# Shaping an antibody Fv against a Romboutsia DUF3343 protein

The target is a DUF3343 domain-containing protein from Romboutsia, possibly just one domain of it: MNEMYIVSFNSTHHAIRLDKLLSEASVRATTLPTPREITASCGISIRFLYDDIDKVKNTLIENSVEYKGIYKITRLENGSKKVENID

The starting binder is an antibody Fv with a heavy and a light chain: VH: EVQLVESGGGLVQPGGSLRLSCAASGFTVSDDHMHWVRQAPGKGLEWVARIYADTDSTNYADSVKGRFTISADTSKNTAYLQMNSLRAEDTAVYYCARALYFSMPYHLDYWGQGTLVTVSS VL: DIQMTQSPSSLSASVGDRVTITCRASQDIFNDLAWYQQKPGKAPKLLIYSASTLQSGVPSRFSGSGSGTDFTLTISSLQPEDFATYYCQQDYYMLFTFGQGTKVEIK

The two are predicted to dock like this:
Amino acid sequence: MNEMYIVSFNSTHHAIRLDKLLSEASVRATTLPTPREITASCGISIRFLYDDIDKVKNTLIENSVEYKGIYKITRLENGSKKVENID
Amino acid sequence: EVQLVESGGGLVQPGGSLRLSCAASGFTVSDDHMHWVRQAPGKGLEWVARIYADTDSTNYADSVKGRFTISADTSKNTAYLQMNSLRAEDTAVYYCARALYFSMPYHLDYWGQGTLVTVSS
Amino acid sequence: DIQMTQSPSSLSASVGDRVTITCRASQDIFNDLAWYQQKPGKAPKLLIYSASTLQSGVPSRFSGSGSGTDFTLTISSLQPEDFATYYCQQDYYMLFTFGQGTKVEIK
């Protein structure tokens, strides 16, 4: 069972901002297509390692980055995705 | 077992069009990223395009942007590369490859055997 | 764009030699680097991902190291089947780039 942690957005500008800020802070992150199970107007999410969640949250707050939510995504046996808000 | 089989390559004149197919088995094409990577004769690997078909999310290399379109048909479990306005420098073996959506990072874990596209007068 | 530069472009070695290939990224990519092996007339094969993680079925004589901008592929004892071209690839962004390749030839 695969799982991942993402920040999703309603603004492409803020997705790009977070990606750049995390890179500058040497926090490992990658972009990916937002899971269709999340209702968001930005099709780009930022994936991060769970151990970095506090750094990610602090970066969002300190830089006033607008986001939709922070989620744990799990692929189920039938191939569908389970979405949990962990913000 | 995961398999990827490319088809649709051939000889085409400059300015022409060609559509490549990548038939997938062992996984559902819309669950993961599908890529096209090309290799000109005697040259290195060049990434071309990516699709995540579940959301129709796509990216293209600058060298093909506006001329090539990646797509997928989930009912046929097949990805496609529509190549328009072909140029001599597009001559290459074209591979399709997969990256797991849940993988971090996006390494290409399975590759097809490739299909040759020759763009020549 | 993240540029990937491999060294050397080619090398000659004998069976049993230790072979080292380097790859440098134009910016910090953490450990988001993969190594591929390609034999003539065949598709590339994934060897290593995340800089140092061996893909299933890849012999333990292959190893990867590095992070940030400088990465190394090592073959501890070269075997006859290892004569091939090796490519690094950054997969940090979804606009992937490959190194130019390193051809490993028999001496």
């Amino acid at each position: 069972m695969n799982e991942m942690y993402i920040v999703s957005f309603n603004s492409t500008h803020h997705a790009i901002r977070l990606d750049k800020l995390l890179s500058e802070a040497s926090v490992r992150a990658t972009t990916l297509p937002t899971p269709r199970e999340i209702t968001a107007s930005c099709g780009i999410s930022i994936r991060f390692l769970y151990d970095d969640i506090d750094k990610v949250k602090n970066t969002l707050i300190e830089n006033s980055v607008e986001y939709k939510g922070i989620y744990k995504i799990t692929r189920l046996e039938n191939g569908s995705k389970k979405v949990e808000n962990i913000d | 077992e995961v398999q990827l089989v490319e088809s649709g390559g051939g000889l085409v004149q400059p300015g022409g069009s060609l559509r490549l197919s990548c038939a997938a088995s062992g996984f559902t094409v819309s669950d993961d990223h599908m890529h096209w990577v090309r290799q000109a004769p005697g040259k290195g690997l060049e990434w071309v395009a990516r699709i995540y078909a579940d959301t129709d999310s796509t990216n293209y290399a600058d060298s093909v942007k506006g001329r090539f379109t990646i797509s997928a048909d989930t009912s046929k479990n097949t990805a496609y590369l529509q190549m328009n306005s072909l140029r001599a420098e597009d001559t290459a073996v074209y591979y399709c490859a997969r990256a797991l959506y849940f993988s971090m990072p996006y390494h290409l874990d399975y590759w097809g055997q490739g299909t040759l596209v020759t763009v020549s007068s | 764009d993240i540029q990937m530069t491999q060294s050397p472009s080619s090398l000659s070695a004998s069976v049993g030699d230790r072979v080292t290939i380097t790859c440098r990224a134009s910016q910090d990519i953490f450990n988001d680097l993969a190594w591929y092996q390609q034999k003539p007339g065949k598709a590339p094969k994934l060897l290593i991902y995340s800089a140092s993680t061996l893909q299933s079925g890849v012999p333990s004589r292959f190893s990867g190291s590095g992070s940030g901008t400088d990465f190394t592929l090592t073959i501890s004892s070269l075997q006859p089947e290892d004569f091939a071209t090796y490519y690094c690839q950054q997969d940090y962004y979804m606009l992937f780039t490959f190194g130019q390749g390193t051809k490993v030839e028999i001496k």

Residues are numbered sequentially along each chain. Binder residues are labelled heavy or light, and all others belong to the target. Every structure and outcome here comes from computation rather than measurement.

The site spans target strands and loops. Heavy CDR-H3 lies against Met4, Leu32, Ile73 and Arg47, while CDR-H1 and CDR-H2 gather around Pro33. Binder aspartates pair with Arg28, Arg36, Arg75 and Lys81. Each variant is built on and compared with the reference, the best design so far, which at first is the starting Fv.

## Variant 1

Heavy Phe102Tyr, heavy Tyr106Leu and light Tyr93Val give a binder predicted to be far looser than the reference.

In the reference, heavy Phe102 nestles among Asn2, Glu3, Met4, Ile73, Thr74, Arg75 and Lys81. Heavy Tyr106 hydrogen-bonds to the Thr31 backbone, and light Tyr93 has no lasting contact. The variant cannot be placed reliably on the target, so the cause stays open.

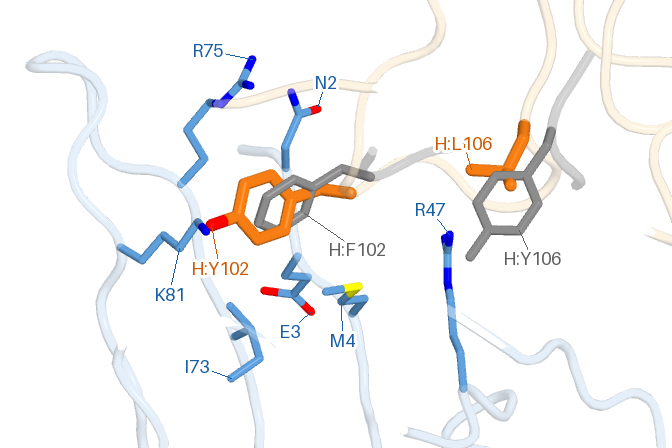
Heavy Phe102Tyr and Tyr106Leu near Met4, Arg47 and Ile73, with old side chains gray, new ones orange and target residues blue. Each close-up shows one of several predicted models, with close polar atoms joined by dashes; the discussion ignores those that don't recur across predictions.

## Variant 2

The model suggests that heavy Tyr101Met with light Asp32Gln, Ser50Trp and Tyr92Leu binds much less strongly than the reference.

Heavy Met101 still touches Met4 and Leu32 but loses the tyrosine's contacts with Lys81 and Pro33, including a hydrogen bond to the Pro33 backbone. Light Gln32 trades the Arg28 salt bridge for a hydrogen bond to Thr30, and light positions 50 and 92 lose their faint contacts. The heavy Asp31 salt bridge to Arg75 also disappears. Any of these losses could contribute.

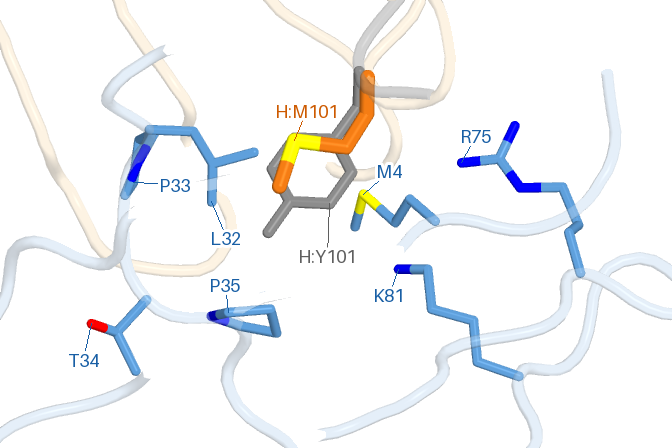
Heavy Tyr101Met with Met4, Leu32, Pro33 and Lys81.

## Variant 3

If light Tyr93Ile is made, binding is expected to be comparable, and the reference stays.

Neither side chain holds a steady contact with the target, which probably explains the tolerance.

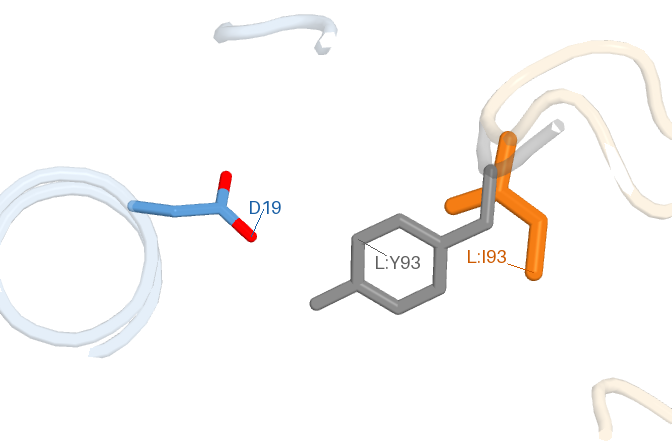
Light Tyr93Ile with Asp19.

## Variant 4

Heavy Asp54Glu, Tyr101Leu, Phe102Met and Tyr106Phe yield a far looser binder in the prediction.

No dependable binding arrangement emerges. In the reference, heavy Asp54 forms salt bridges with Arg36 and Lys81, and the other three residues anchor CDR-H3. Removing two aromatic rings and a hydrogen-bonding hydroxyl plausibly unsettles that loop, but the effects cannot be separated.

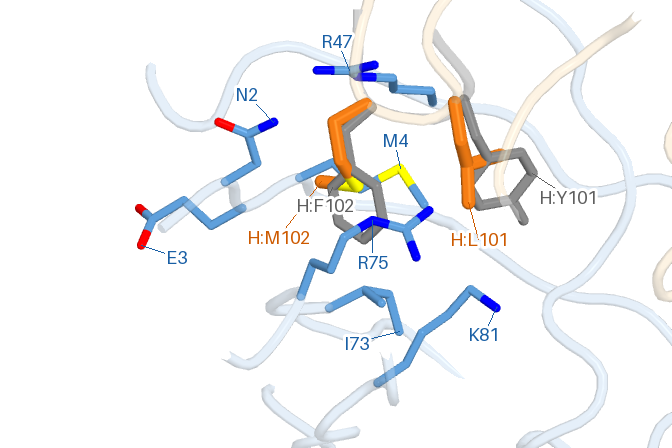
Heavy Phe102Met and Tyr101Leu, laid onto the earlier design's pose, with Met4, Arg47, Ile73 and Lys81.

## Variant 5

From the model, it seems that heavy Arg50Phe binds less strongly than the reference.

The arginine only grazes Pro33, whereas the phenylalanine rests against it. However, heavy Tyr101 loses its packing and hydrogen bond with Pro33, and heavy Tyr106 loses its bond to the Thr31 backbone. The new ring may gain its contact by displacing its neighbours.

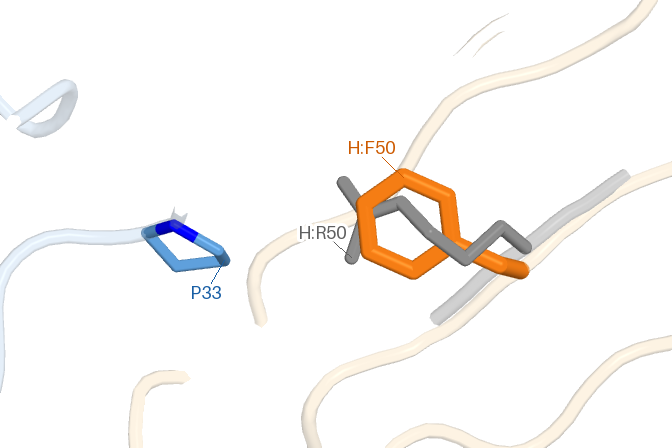
Heavy Arg50Phe with Pro33.

## Variant 6

With heavy Ser57Glu, binding is predicted to be much poorer.

The glutamate keeps the serine's Pro33 contact and also reaches Gly43, so the contacts alone do not explain the drop. One possibility is the cost of partly burying a charge with no partner.

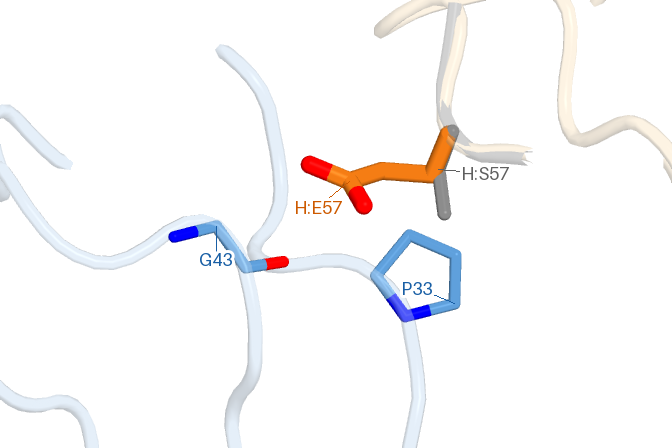
Heavy Ser57Glu with Pro33 and Gly43.

## Variant 7

Heavy Phe102Gly, light Asp32Ala and light Tyr93Phe leave the binder far looser than the reference, as modelled.

Its position on the target becomes uncertain. Glycine removes the ring that sits between Met4 and Ile73, and alanine cannot form the Arg28 salt bridge. These seem likelier causes than the change at light 93, which tolerates isoleucine.

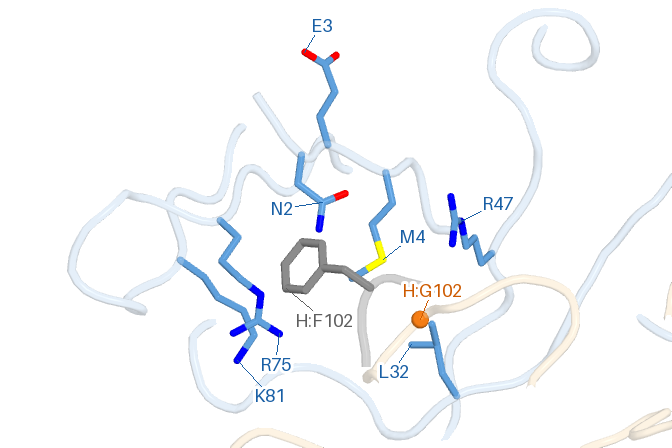
Heavy Phe102Gly with Met4, Leu32, Arg47 and Lys81.

## Variant 8

The prediction indicates that heavy His33Phe binds more strongly, and it becomes the reference.

Both rings lie against Pro33, but the less polar phenylalanine probably suits proline's hydrocarbon ring better. Heavy Met104 shifts from Ala29 toward Leu49, and heavy Tyr106 gains contact with Thr30. Heavy Tyr101's packing against Pro33 and heavy Tyr106's bond to Thr31 are lost, as in variant 5, so those two losses need not be harmful.

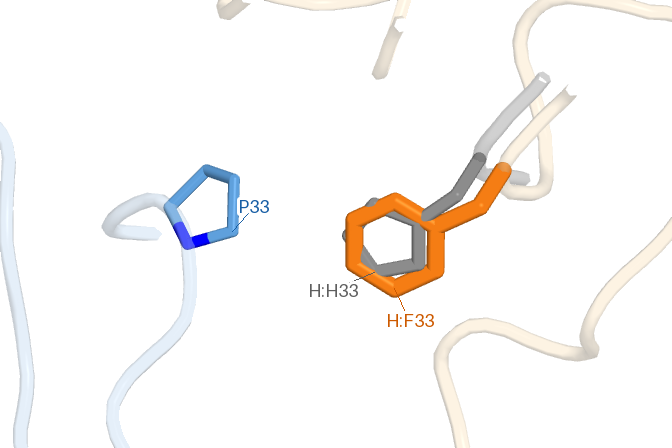
Heavy His33Phe with Pro33.

## Variant 9

If heavy Arg50Val, Tyr52Trp, Asp54Glu and Tyr106Gln are made, binding is expected to be comparable, and none is kept.

Heavy Trp52 spreads across Pro33, Thr34 and Pro35 but gives up the tyrosine's hydrogen bond to Lys81. Heavy Glu54 preserves both salt bridges and adds a bond to the Arg36 backbone. Heavy Val50 has no steady contact, and heavy Gln106 loses the tyrosine's contacts with Thr30 and Arg47. Gains and losses may cancel.

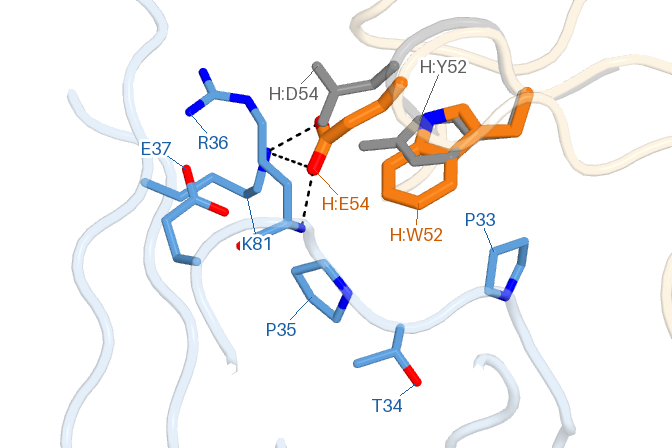
Heavy Asp54Glu and Tyr52Trp with Pro33, Pro35, Arg36 and Lys81.

## Variant 10

Heavy Asp54Asn, heavy Phe102Tyr and light Asn31Asp produce a binder computed to be far looser than the reference.

Neutral heavy Asn54 still touches Arg36 but forfeits the salt bridges to it and Lys81. Heavy Tyr102 no longer reaches Asn2 or Thr74, and heavy Asp31 lets go of Arg75. A new salt bridge from light Asp31 to Arg28 apparently cannot compensate. Both the lost charge and the added hydroxyl are suspects.

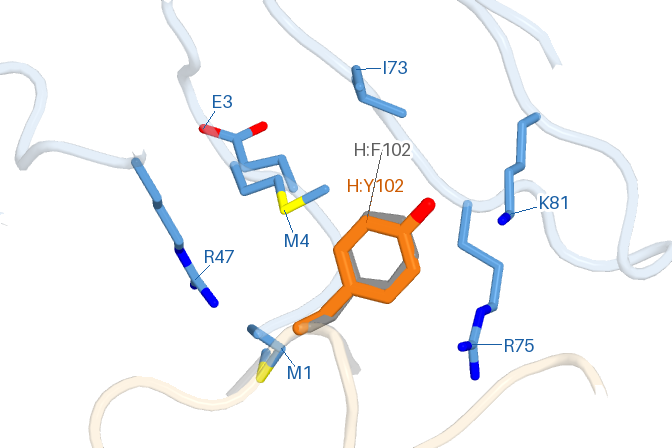
Heavy Phe102Tyr with Met4, Ile73, Arg75 and Lys81.

## Variant 11

Going by the model, heavy Met104Tyr with light Tyr92Lys and Tyr93Asn binds more strongly, and this becomes the reference.

Heavy Tyr104 keeps the methionine's contacts with Arg28, Arg47 and Leu49, adds Thr30, and hydrogen-bonds to the Ala29 backbone. Tyrosine can offer this mixed surface both a flat face and a polar tip. Light Lys92 retains its predecessor's bond to the Ala29 backbone. Light Asn93 replaces glancing contacts with hydrogen bonds to Asp19, Thr30 and the Thr31 backbone. The credit cannot be divided among the three.

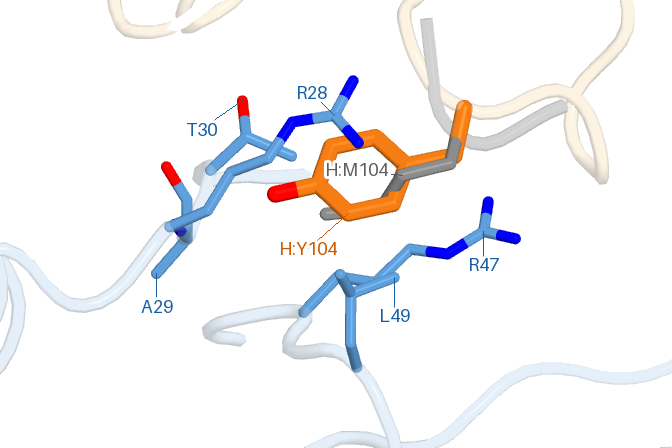
Heavy Met104Tyr with Arg28, Ala29, Thr30, Arg47 and Leu49.

## Variant 12

If heavy Ser103Ala and light Asn31Ser, Asp91Ser and Asn93Ser are made, binding is predicted to be better, and all four are carried forward.

Heavy Ala103 keeps the bond to Arg47, which uses the binder's backbone. Light Ser31 loses a hydrogen bond to Arg28, light Ser93 loses all the asparagine's bonds, and light Ser91 just brushes Thr30. Meanwhile, light Lys92 gains a salt bridge with Asp19. Smaller neighbours and the removal of a nearby negative charge may free the lysine to pair, though this is untested.

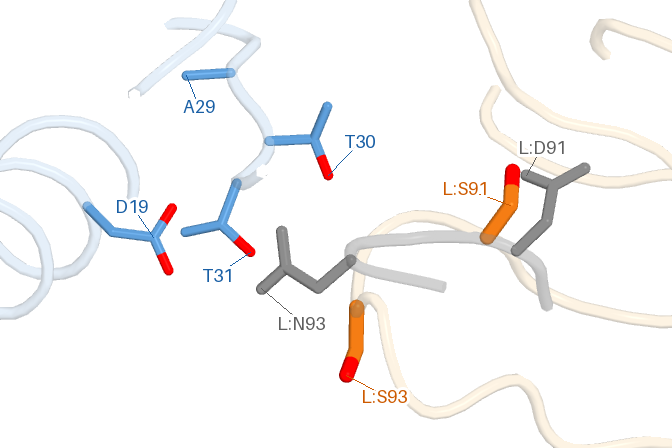
Light Asn93Ser and Asp91Ser with Asp19, Ala29, Thr30 and Thr31.

## Variant 13

Heavy Ala99Ser is predicted to be on par with the reference and is not kept.

Neither residue engages the target steadily, so the added hydroxyl seems to matter little.

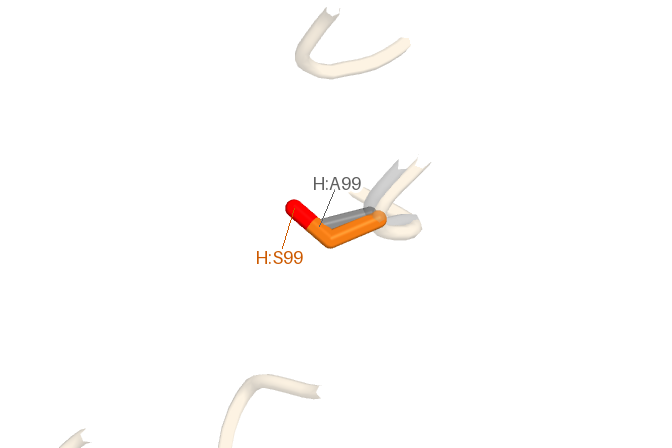
Heavy Ala99Ser, with no target residue close enough to draw.

## Variant 14

Heavy Ser57Leu appears in the model to bind about as strongly as the reference, which stays.

Like the glutamate in variant 6, leucine keeps the Pro33 contact and reaches Gly43. This points to charge rather than size as the earlier problem, although the reference has changed since then.

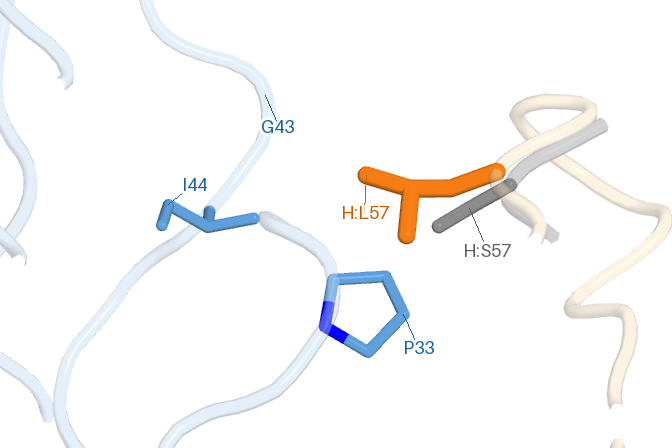
Heavy Ser57Leu with Pro33, Gly43 and Ile44.

## Variant 15

With heavy Tyr52Val, heavy Pro105Arg and light Asp32Glu, binding is expected to be much poorer.

Heavy Val52 hardly reaches Pro33 and cannot hydrogen-bond to Lys81. Heavy Arg105 places a positive charge beside Arg28, which the proline only skims. Light Glu32 loses the Arg28 salt bridge despite keeping its charge, and heavy Tyr104 slips from Ala29 and Thr30. Poorer packing and repulsion probably both contribute.

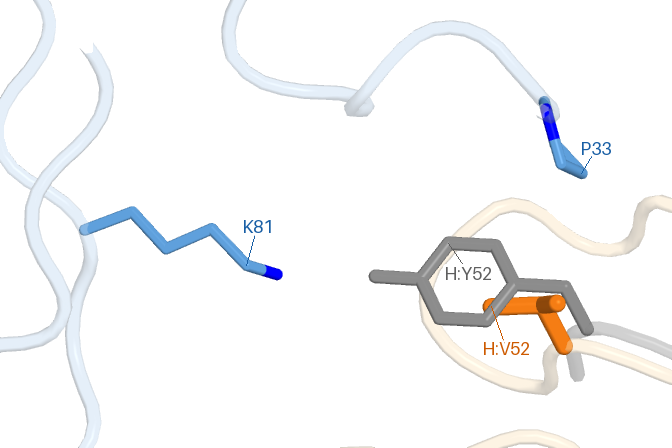
Heavy Tyr52Val with Pro33 and Lys81.

## What the predictions favor

The best design is variant 12, which is confidently modelled and predicted to bind far better than the start. It carries heavy His33Phe, Ser103Ala and Met104Tyr, and light Asn31Ser, Asp91Ser, Tyr92Lys and Tyr93Ser.

Its sequence is: VH: EVQLVESGGGLVQPGGSLRLSCAASGFTVSDDFMHWVRQAPGKGLEWVARIYADTDSTNYADSVKGRFTISADTSKNTAYLQMNSLRAEDTAVYYCARALYFAYPYHLDYWGQGTLVTVSS VL: DIQMTQSPSSLSASVGDRVTITCRASQDIFSDLAWYQQKPGKAPKLLIYSASTLQSGVPSRFSGSGSGTDFTLTISSLQPEDFATYYCQQSKSMLFTFGQGTKVEIK

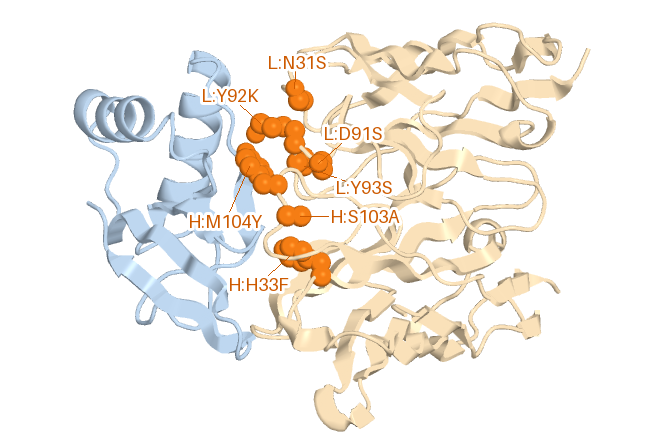
The final complex, with the target pale blue, the binder pale orange and side chains that differ from the start as orange spheres.

The predictions favor an aromatic CDR-H3. Heavy Tyr101 lies against Met4 and Leu32, heavy Phe102 between Met4 and Ile73, and heavy Tyr104 across Arg28, Thr30 and Leu49, while the loop's backbone bonds to Arg47. Pro33 suits aromatic rings at heavy 33 and 52, and heavy Phe33 is the only gain isolated to one substitution. Light Phe30 covers Ser26 to Arg28.

Around this core, the models favor matched charges: aspartate or glutamate at heavy 54 for Arg36 and Lys81, aspartate at light 32 for Arg28, and lysine at light 92 for Asp19, with serines at light 91 and 93. Heavy 99 and light 93 tolerate some variation.

The predictions argue against glutamate at heavy 57 and phenylalanine at heavy 50. Replacing heavy Tyr101, heavy Phe102 or light Asp32, neutralizing heavy 54, shrinking heavy 52 or putting a positive charge beside Arg28 also looks risky, although each was tried only alongside other substitutions.